The target was a death domain-containing protein from the American bullfrog, Aquarana catesbeiana. Its binding site lay mainly on two helical stretches, one rich in acidic residues and preceded by an arginine, the other carrying a patch of leucine and isoleucine side chains.

Target sequence: MDPTDKEQPSLGACSCVSDRLKFRSDKILTDEEWLECYNCLKEHVTPNRWKEMMRHLGLREVDIESIFLDHVNFQEARYQMFLLWRIQNGQSASMSKVFHVLDKMELRGCKENVANDLTFNGILVA

The starting design was a 66-residue minibinder that faced this site with two helices: SEERRRLEREKDAVMREVVPIVRRMLAIFRAGDQSPAAQAELARLNARRDALLRRYRRLKARLEAQ

Structure prediction before any mutation:
Amino acid sequence: MDPTDKEQPSLGACSCVSDRLKFRSDKILTDEEWLECYNCLKEHVTPNRWKEMMRHLGLREVDIESIFLDHVNFQEARYQMFLLWRIQNGQSASMSKVFHVLDKMELRGCKENVANDLTFNGILVA
Amino acid sequence: SEERRRLEREKDAVMREVVPIVRRMLAIFRAGDQSPAAQAELARLNARRDALLRRYRRLKARLEAQ
């Protein structure tokens, strides 16, 4: 099971919404659009996999520890992890990176669901 | 041991210094202040946080080696 070795599309996935939208996911998002991205991710990525996603995106374990030391509940902690990631990456933060990470985590279904929601909301376009 | 307890206290103190830095970073970011001054403050806070977390990791490593 080597995702890097098997990044080739499976079974005609080249025409799927998320693959097509990769060309557009590098646009600079407003804060409102970023909040919608967070809400879509929250709907599809389980709490169990959220920390893993944030680590793949570059948050260190100590970053996550610092958030929980402030005694926030997990719902707020998810949001703070996402915001800290955006702060650390500045303009380099992008949904393209998030989609790449979801692929590496074998969460392609989640990636497609998020991409579909964001397309419906007008944030991602073909 | 006494050294282990001292290292634990120092490690915890470092992380407690990080908490208000994160709070301030998030407050600036949530306010939507995109001015160059706010961006410079975020960068300064993040650099200070990063330095504290490097010290935290070194203390953790010393504790694990005991």

All structures and outcomes described here were computed predictions, not experimental measurements.

## Design 1: R49M/D50Y/K60E

In the binder's second helix, R49 had formed a salt bridge with target D63 while lying near the like-charged target R60. Binder D50 had paired with that arginine, and K60 had no steady partner. The R49M/D50Y/K60E variant was predicted to be a far worse binder than the start, which remained the incumbent. It could not be placed reliably on the target. Removing both salt bridges was a plausible cause, though no substitution was isolated.

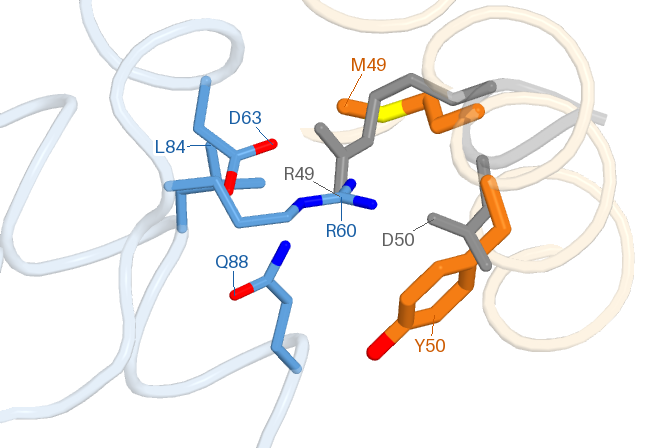
R49M and D50Y overlaid on the earlier pose, with old side chains gray, new ones orange, and target R60, D63, L84 and Q88 blue. Throughout, dashed lines are the polar contacts of just the one model drawn; the description keeps to bonds found in a majority of the models.

## Design 2: R23H

Binder R23, in the first helix, had formed a salt bridge with target D70. R23H seemed to hurt predicted binding badly, and no trustworthy arrangement of the complex emerged. Histidine, shorter and mostly uncharged, probably could not replace that ion pair.

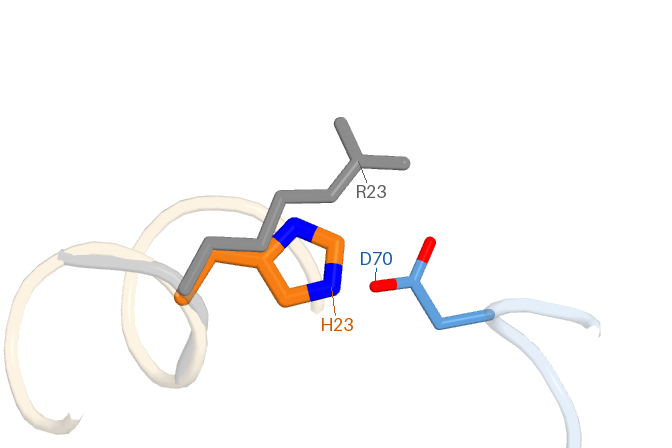
R23H overlaid on the earlier pose, beside target D70.

## Design 3: V22I/D50Q

Binder V22, in the first helix, had only grazed target S66, while D50 had paired with target R60. Compared with the incumbent, V22I/D50Q produced much tighter predicted binding and was carried forward.

I22 rested against target D63 and L84, whereas Q50 gave up the salt bridge and just reached target Q88. Binder R49 gained a hydrogen bond to Q88. Isoleucine's extra carbon plausibly filled space between the target's helices, although neither substitution was tested alone.

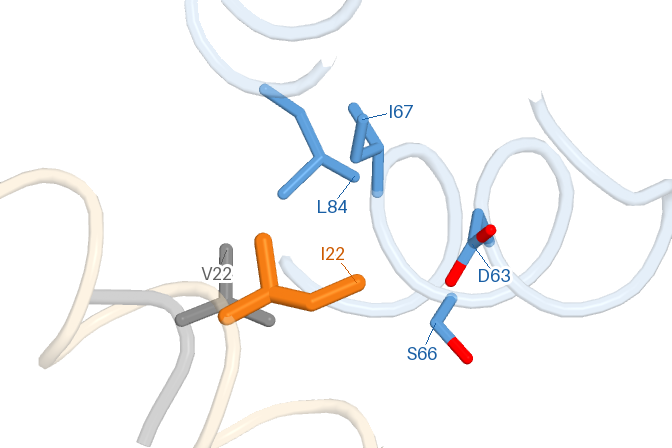
V22I among target D63, S66, I67 and L84.

## Design 4: A47R/Q50D/L53D

In the binder's second helix, A47 had lacked a steady contact, Q50 had skimmed target Q88, and L53 had lain against target R60, V62 and D63. The computed binding call for A47R/Q50D/L53D was a gain, making this the incumbent.

D50 restored the salt bridge to target R60. D53 stayed against R60 and V62 and hydrogen-bonded to the target backbone at E61 and V62, while R47 found no steady partner. Carboxylates likely suited this spot, where an arginine adjoined the exposed backbone at a helix's start, but the credit could not be divided.

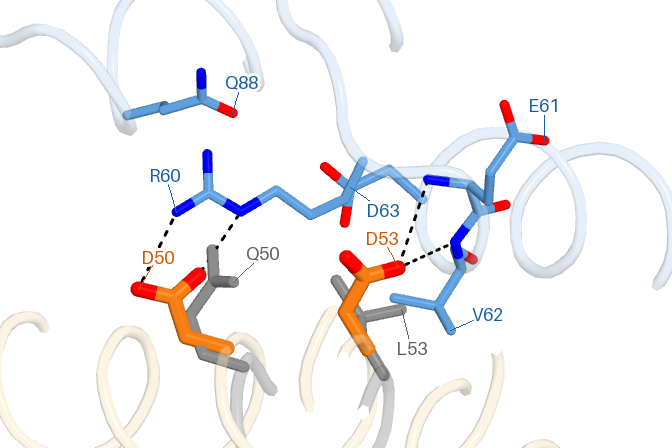
L53D and Q50D with target R60, E61, V62, D63 and Q88.

## Design 5: L26V

Binder L26, in the first helix, had contacted target Q80, L83 and L84. The L26V variant was predicted to be a better binder than the incumbent and replaced it. V26 met target L83 and I87, and the backbone of binder M15 gained a hydrogen bond to target S66. The smaller hydrophobic side chain may have let the helix settle more favorably.

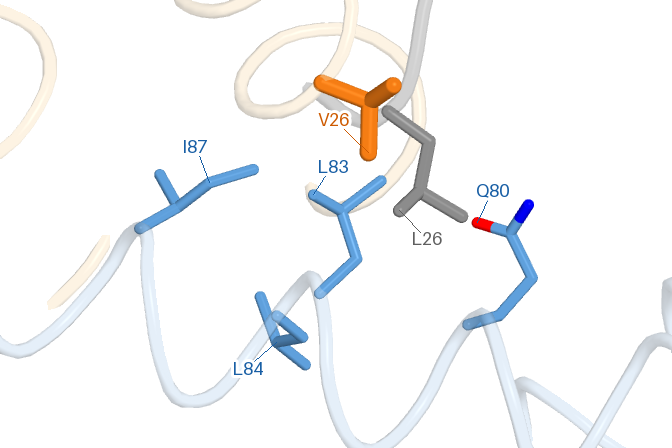
L26V with target Q80, L83, L84 and I87.

## Design 6: V26D/R30Y

Binder V26 had sat against target L83 and I87, and R30, a turn along, had brushed target Y79, Q80 and L83. V26D/R30Y appeared to harm modelled binding severely and was dropped. D26 made only glancing contact with Q80 and I87, while Y30 lay on L83. A charge facing the hydrophobic patch was the likelier problem, though the tyrosine could have contributed.

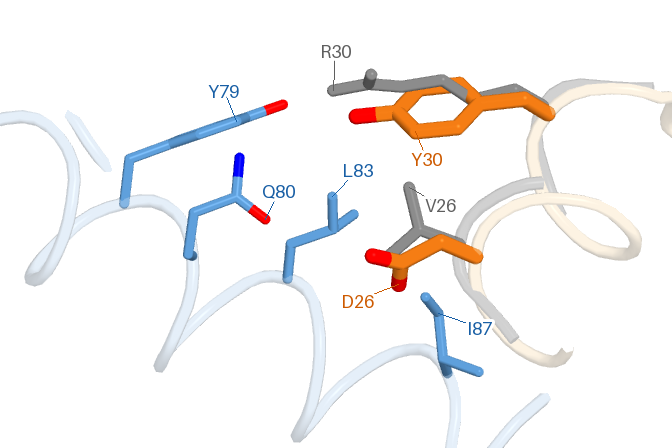
V26D and R30Y with target Y79, Q80, L83 and I87.

## Design 7: I22F

Binder I22 had nestled among target D63, I67 and L84. Relative to the incumbent, I22F produced much looser predicted binding. F22 kept L84 but traded D63 and I67 for target Q80, and binder V19 lost target S66. The rigid ring was probably too bulky for the space isoleucine had occupied.

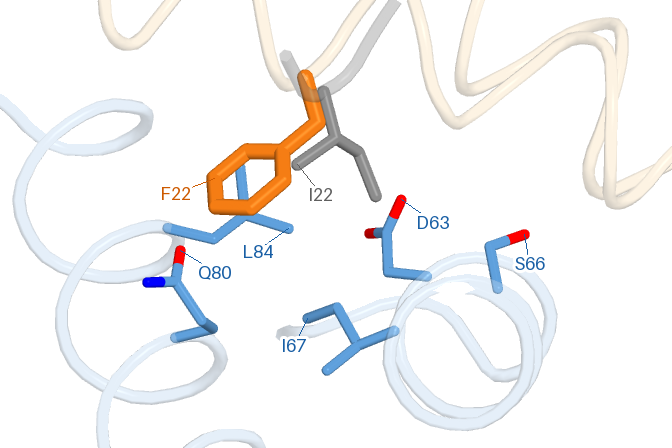
I22F with target D63, S66, I67, Q80 and L84.

## Design 8: R49Y

Binder R49, despite lying near target R60, had made a salt bridge to D63, a hydrogen bond to Q88 and contact with L84. The predicted call for R49Y was a loss of binding. Y49 lay against target R60, V62 and D63 and hydrogen-bonded to D63. Relieving the charge repulsion apparently did not repay the lost salt bridge and reach across both target helices.

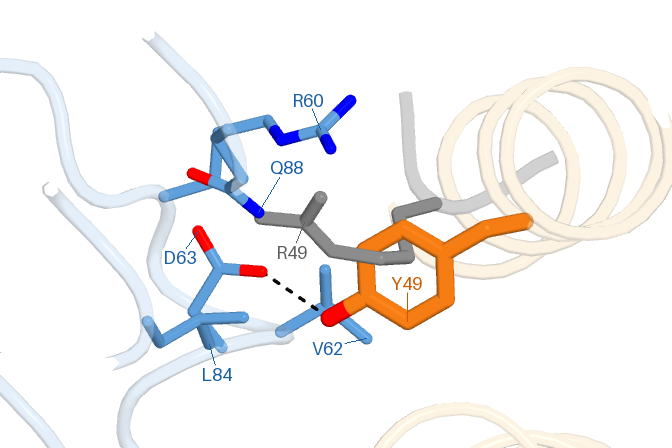
R49Y with target R60, V62, D63, L84 and Q88.

## Design 9: M25S/F29K/D53N

Binder M25 and F29 had together covered target L83, L84 and I87, while D53 had engaged target R60 and V62. The M25S/F29K/D53N variant was modelled as a far worse binder than the incumbent. The binder shifted on the target, leaving S25 and K29 without steady contacts and N53 against target F120. Stripping hydrophobic cover from the patch probably loosened the original placement, though D53N might have shared the blame.

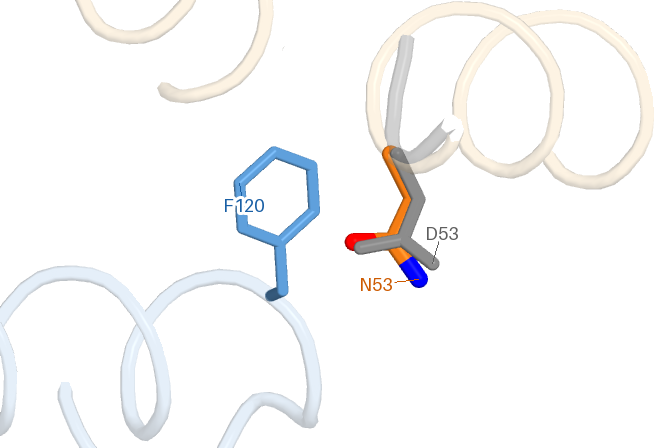
D53N near target F120, with the old binder overlaid on the new pose.

## Design 10: V14A/F29L

In the binder's first helix, V14 had lightly touched target V62, and F29 had rested on target L83 and I87. V14A/F29L seemed to hurt predicted binding greatly and was set aside. A14 had no steady contact, yet L29 kept both partners and added target R86. The contacts did not readily explain so large a loss, and neither substitution was isolated.

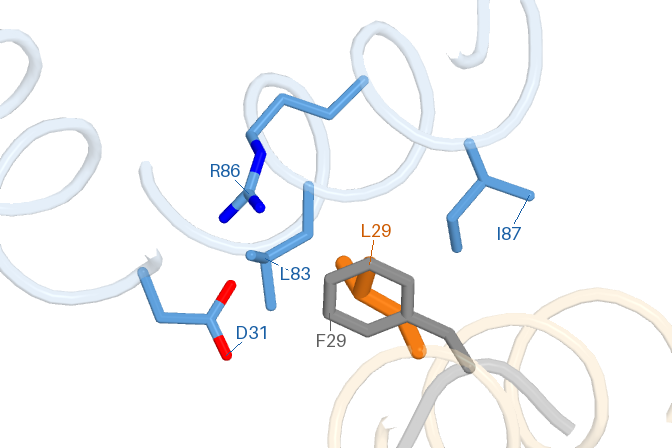
F29L with target D31, L83, R86 and I87.

## Design 11: D53Q

Binder D53 had lain against target R60 and V62, hydrogen-bonding to the V62 backbone. D53Q produced predicted binding roughly equivalent to that of the incumbent, which was retained. Q53 made the same contacts, suggesting that accepting a hydrogen bond mattered more here than carrying a charge.

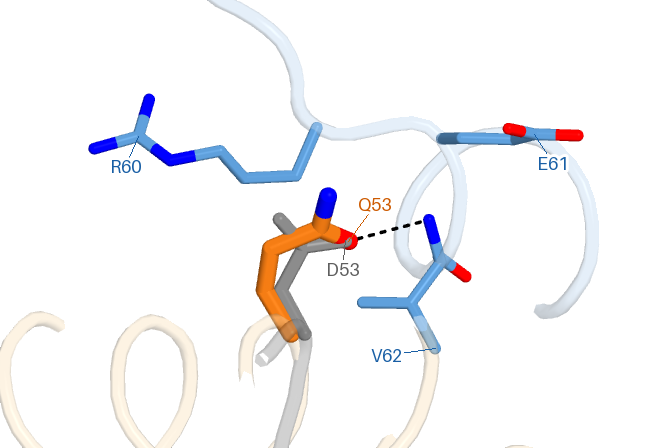
D53Q with target R60, E61 and V62.

## Design 12: R16K/N46D

Binder R16, in the first helix, had grazed target L69, and N46, in the second, had leaned on target Q88. The computed binding call for R16K/N46D was essentially no change, so neither was kept. K16 still grazed L69, while D46 formed a salt bridge with target R60. That pair may have added little because binder D50 already engaged the same arginine.

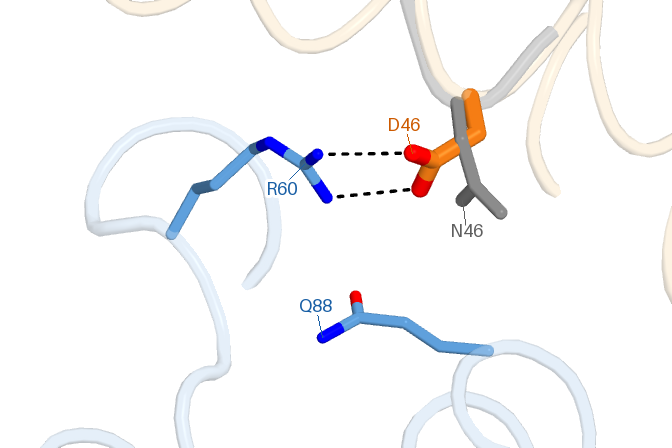
N46D with target R60 and Q88.

## Design 13: Y56H

Binder Y56, in the second helix, had lain across target E61, V62 and E65. The Y56H variant was predicted to be about as good a binder as the incumbent, which stayed. H56 kept E61 and V62 and hydrogen-bonded to E65. Binder K11 and K60 gained salt bridges to target E65, but some packing disappeared elsewhere, and these changes may have cancelled out.

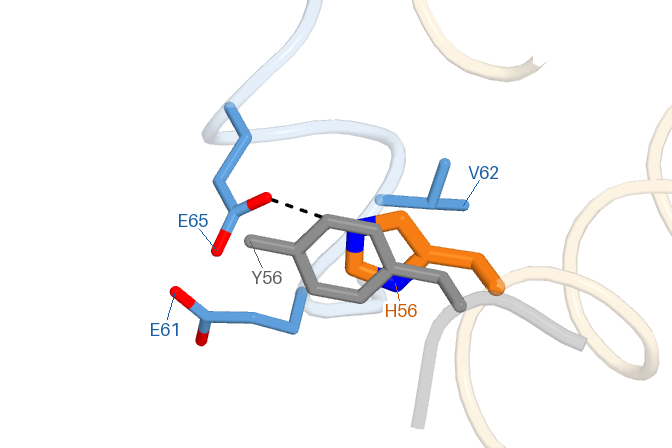
Y56H with target E61, V62 and E65.

## Design 14: L42F

Binder L42, in the second helix, had only just reached target I87. L42F appeared to damage computed binding heavily and was discarded. F42 made fuller contact with I87, but binder M25 lost target L84 and I87, and binder I22 lost target I67. The ring probably won its contact by crowding out better-placed neighbors.

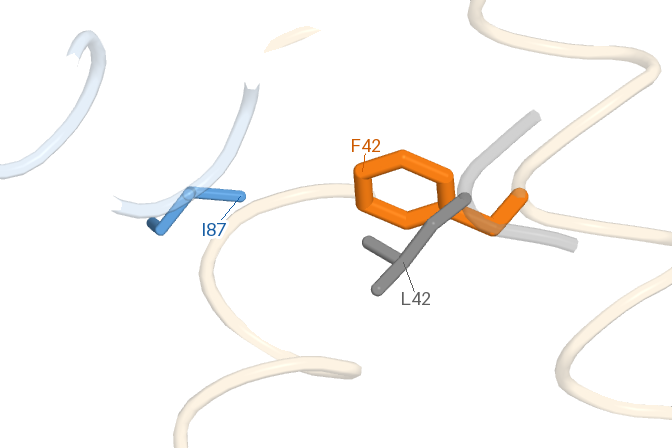
L42F beside target I87.

## Design 15: I22F/D50K

Binder I22 had contacted target D63, I67 and L84, and D50 had paired with target R60. Against the incumbent, I22F/D50K produced far looser predicted binding. F22 touched target I67, Q80 and L84, while K50 put a positive charge beside R60. Repulsion was likely unhelpful, but I22F alone had already caused a large loss, leaving the lysine's share unknown.

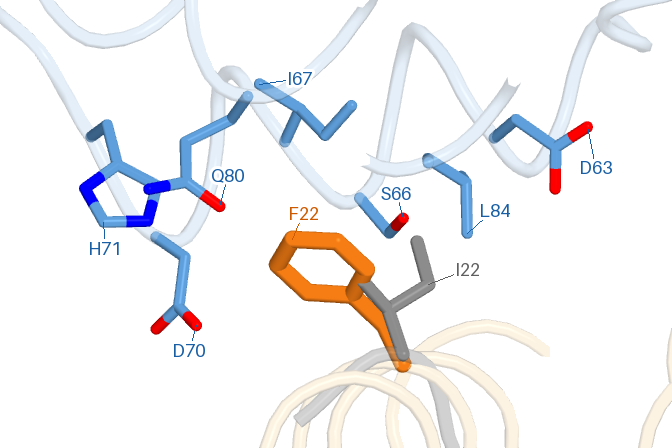
I22F with target D63, S66, I67, D70, H71, Q80 and L84.

## Design 16: F29S

Binder F29 had covered target L83 and I87. The modelled binding call for F29S was a large loss. S29 retained only I87, and farther along the helix, binder V18 lost target S66 and V19 lost target D70. Serine was probably too small and polar to cover this end of the hydrophobic patch.

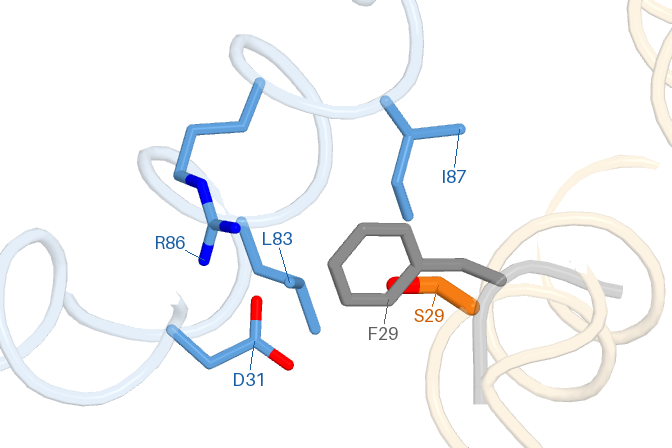
F29S with target D31, L83, R86 and I87.

## Design 17: I22E

Binder I22 had spanned the target's helices through D63, I67 and L84. The I22E variant was predicted to be a much worse binder than the incumbent. E22 still touched D63 and L84 and hydrogen-bonded to target S66, but it lost I67 and brought its negative charge close to D63. Repulsion and the cost of partly burying a carboxylate probably outweighed the new bond.

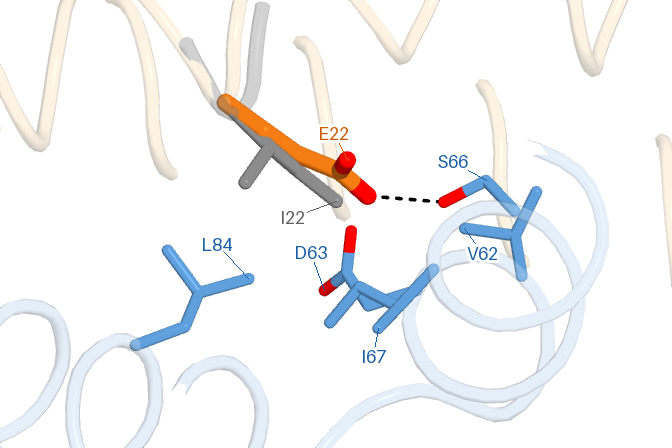
I22E with target V62, D63, S66, I67 and L84.

## The final design and what the target favored

Design 5 was the best overall, with far better predicted binding than the start. It carried V22I/L26V/A47R/L53D, position 50 having returned to aspartate.

Final sequence: SEERRRLEREKDAVMREVVPIIRRMVAIFRAGDQSPAAQAELARLNRRRDALDRRYRRLKARLEAQ

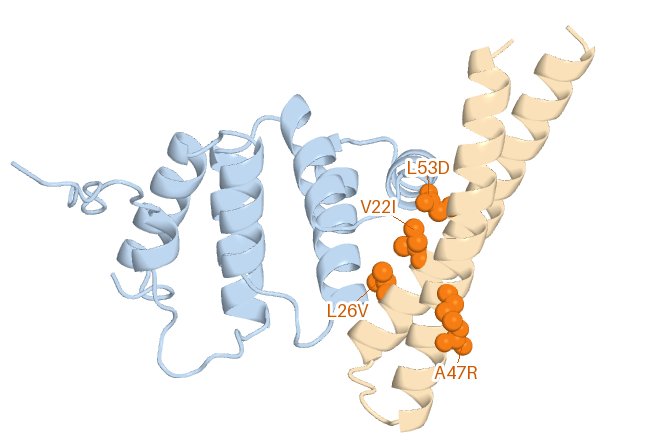
The final complex, with the target pale blue, the binder pale orange, and side chains that differed from the start as orange spheres.

The predictions favored a first helix with closely sized hydrophobic side chains. Isoleucine at binder position 22 reached target D63, I67 and L84, while M25, a compact V26 and an aromatic F29 covered target L83, L84 and I87. Binder M15, V18 and V19 extended the interface around target S66, though they were never varied, and position 23 favored an arginine paired with target D70.

On the second helix, the predictions favored polar complementarity: arginine at 49 for target D63 and Q88, probably aspartate at 50 for target R60, and a hydrogen-bond acceptor at 53 for the target backbone at V62. Aspartate and glutamine served about equally at 53, as did tyrosine and histidine at 56, and R16K/N46D was tolerated.

The predictions argued against phenylalanine at binder position 22 or 42, an acid at 22, histidine at 23, serine at 29 and tyrosine at 49. Combined substitutions also cast doubt on charges at 26 or 29 and lysine at 50. New contacts were best avoided when they came at the expense of the fit around positions 22 and 25.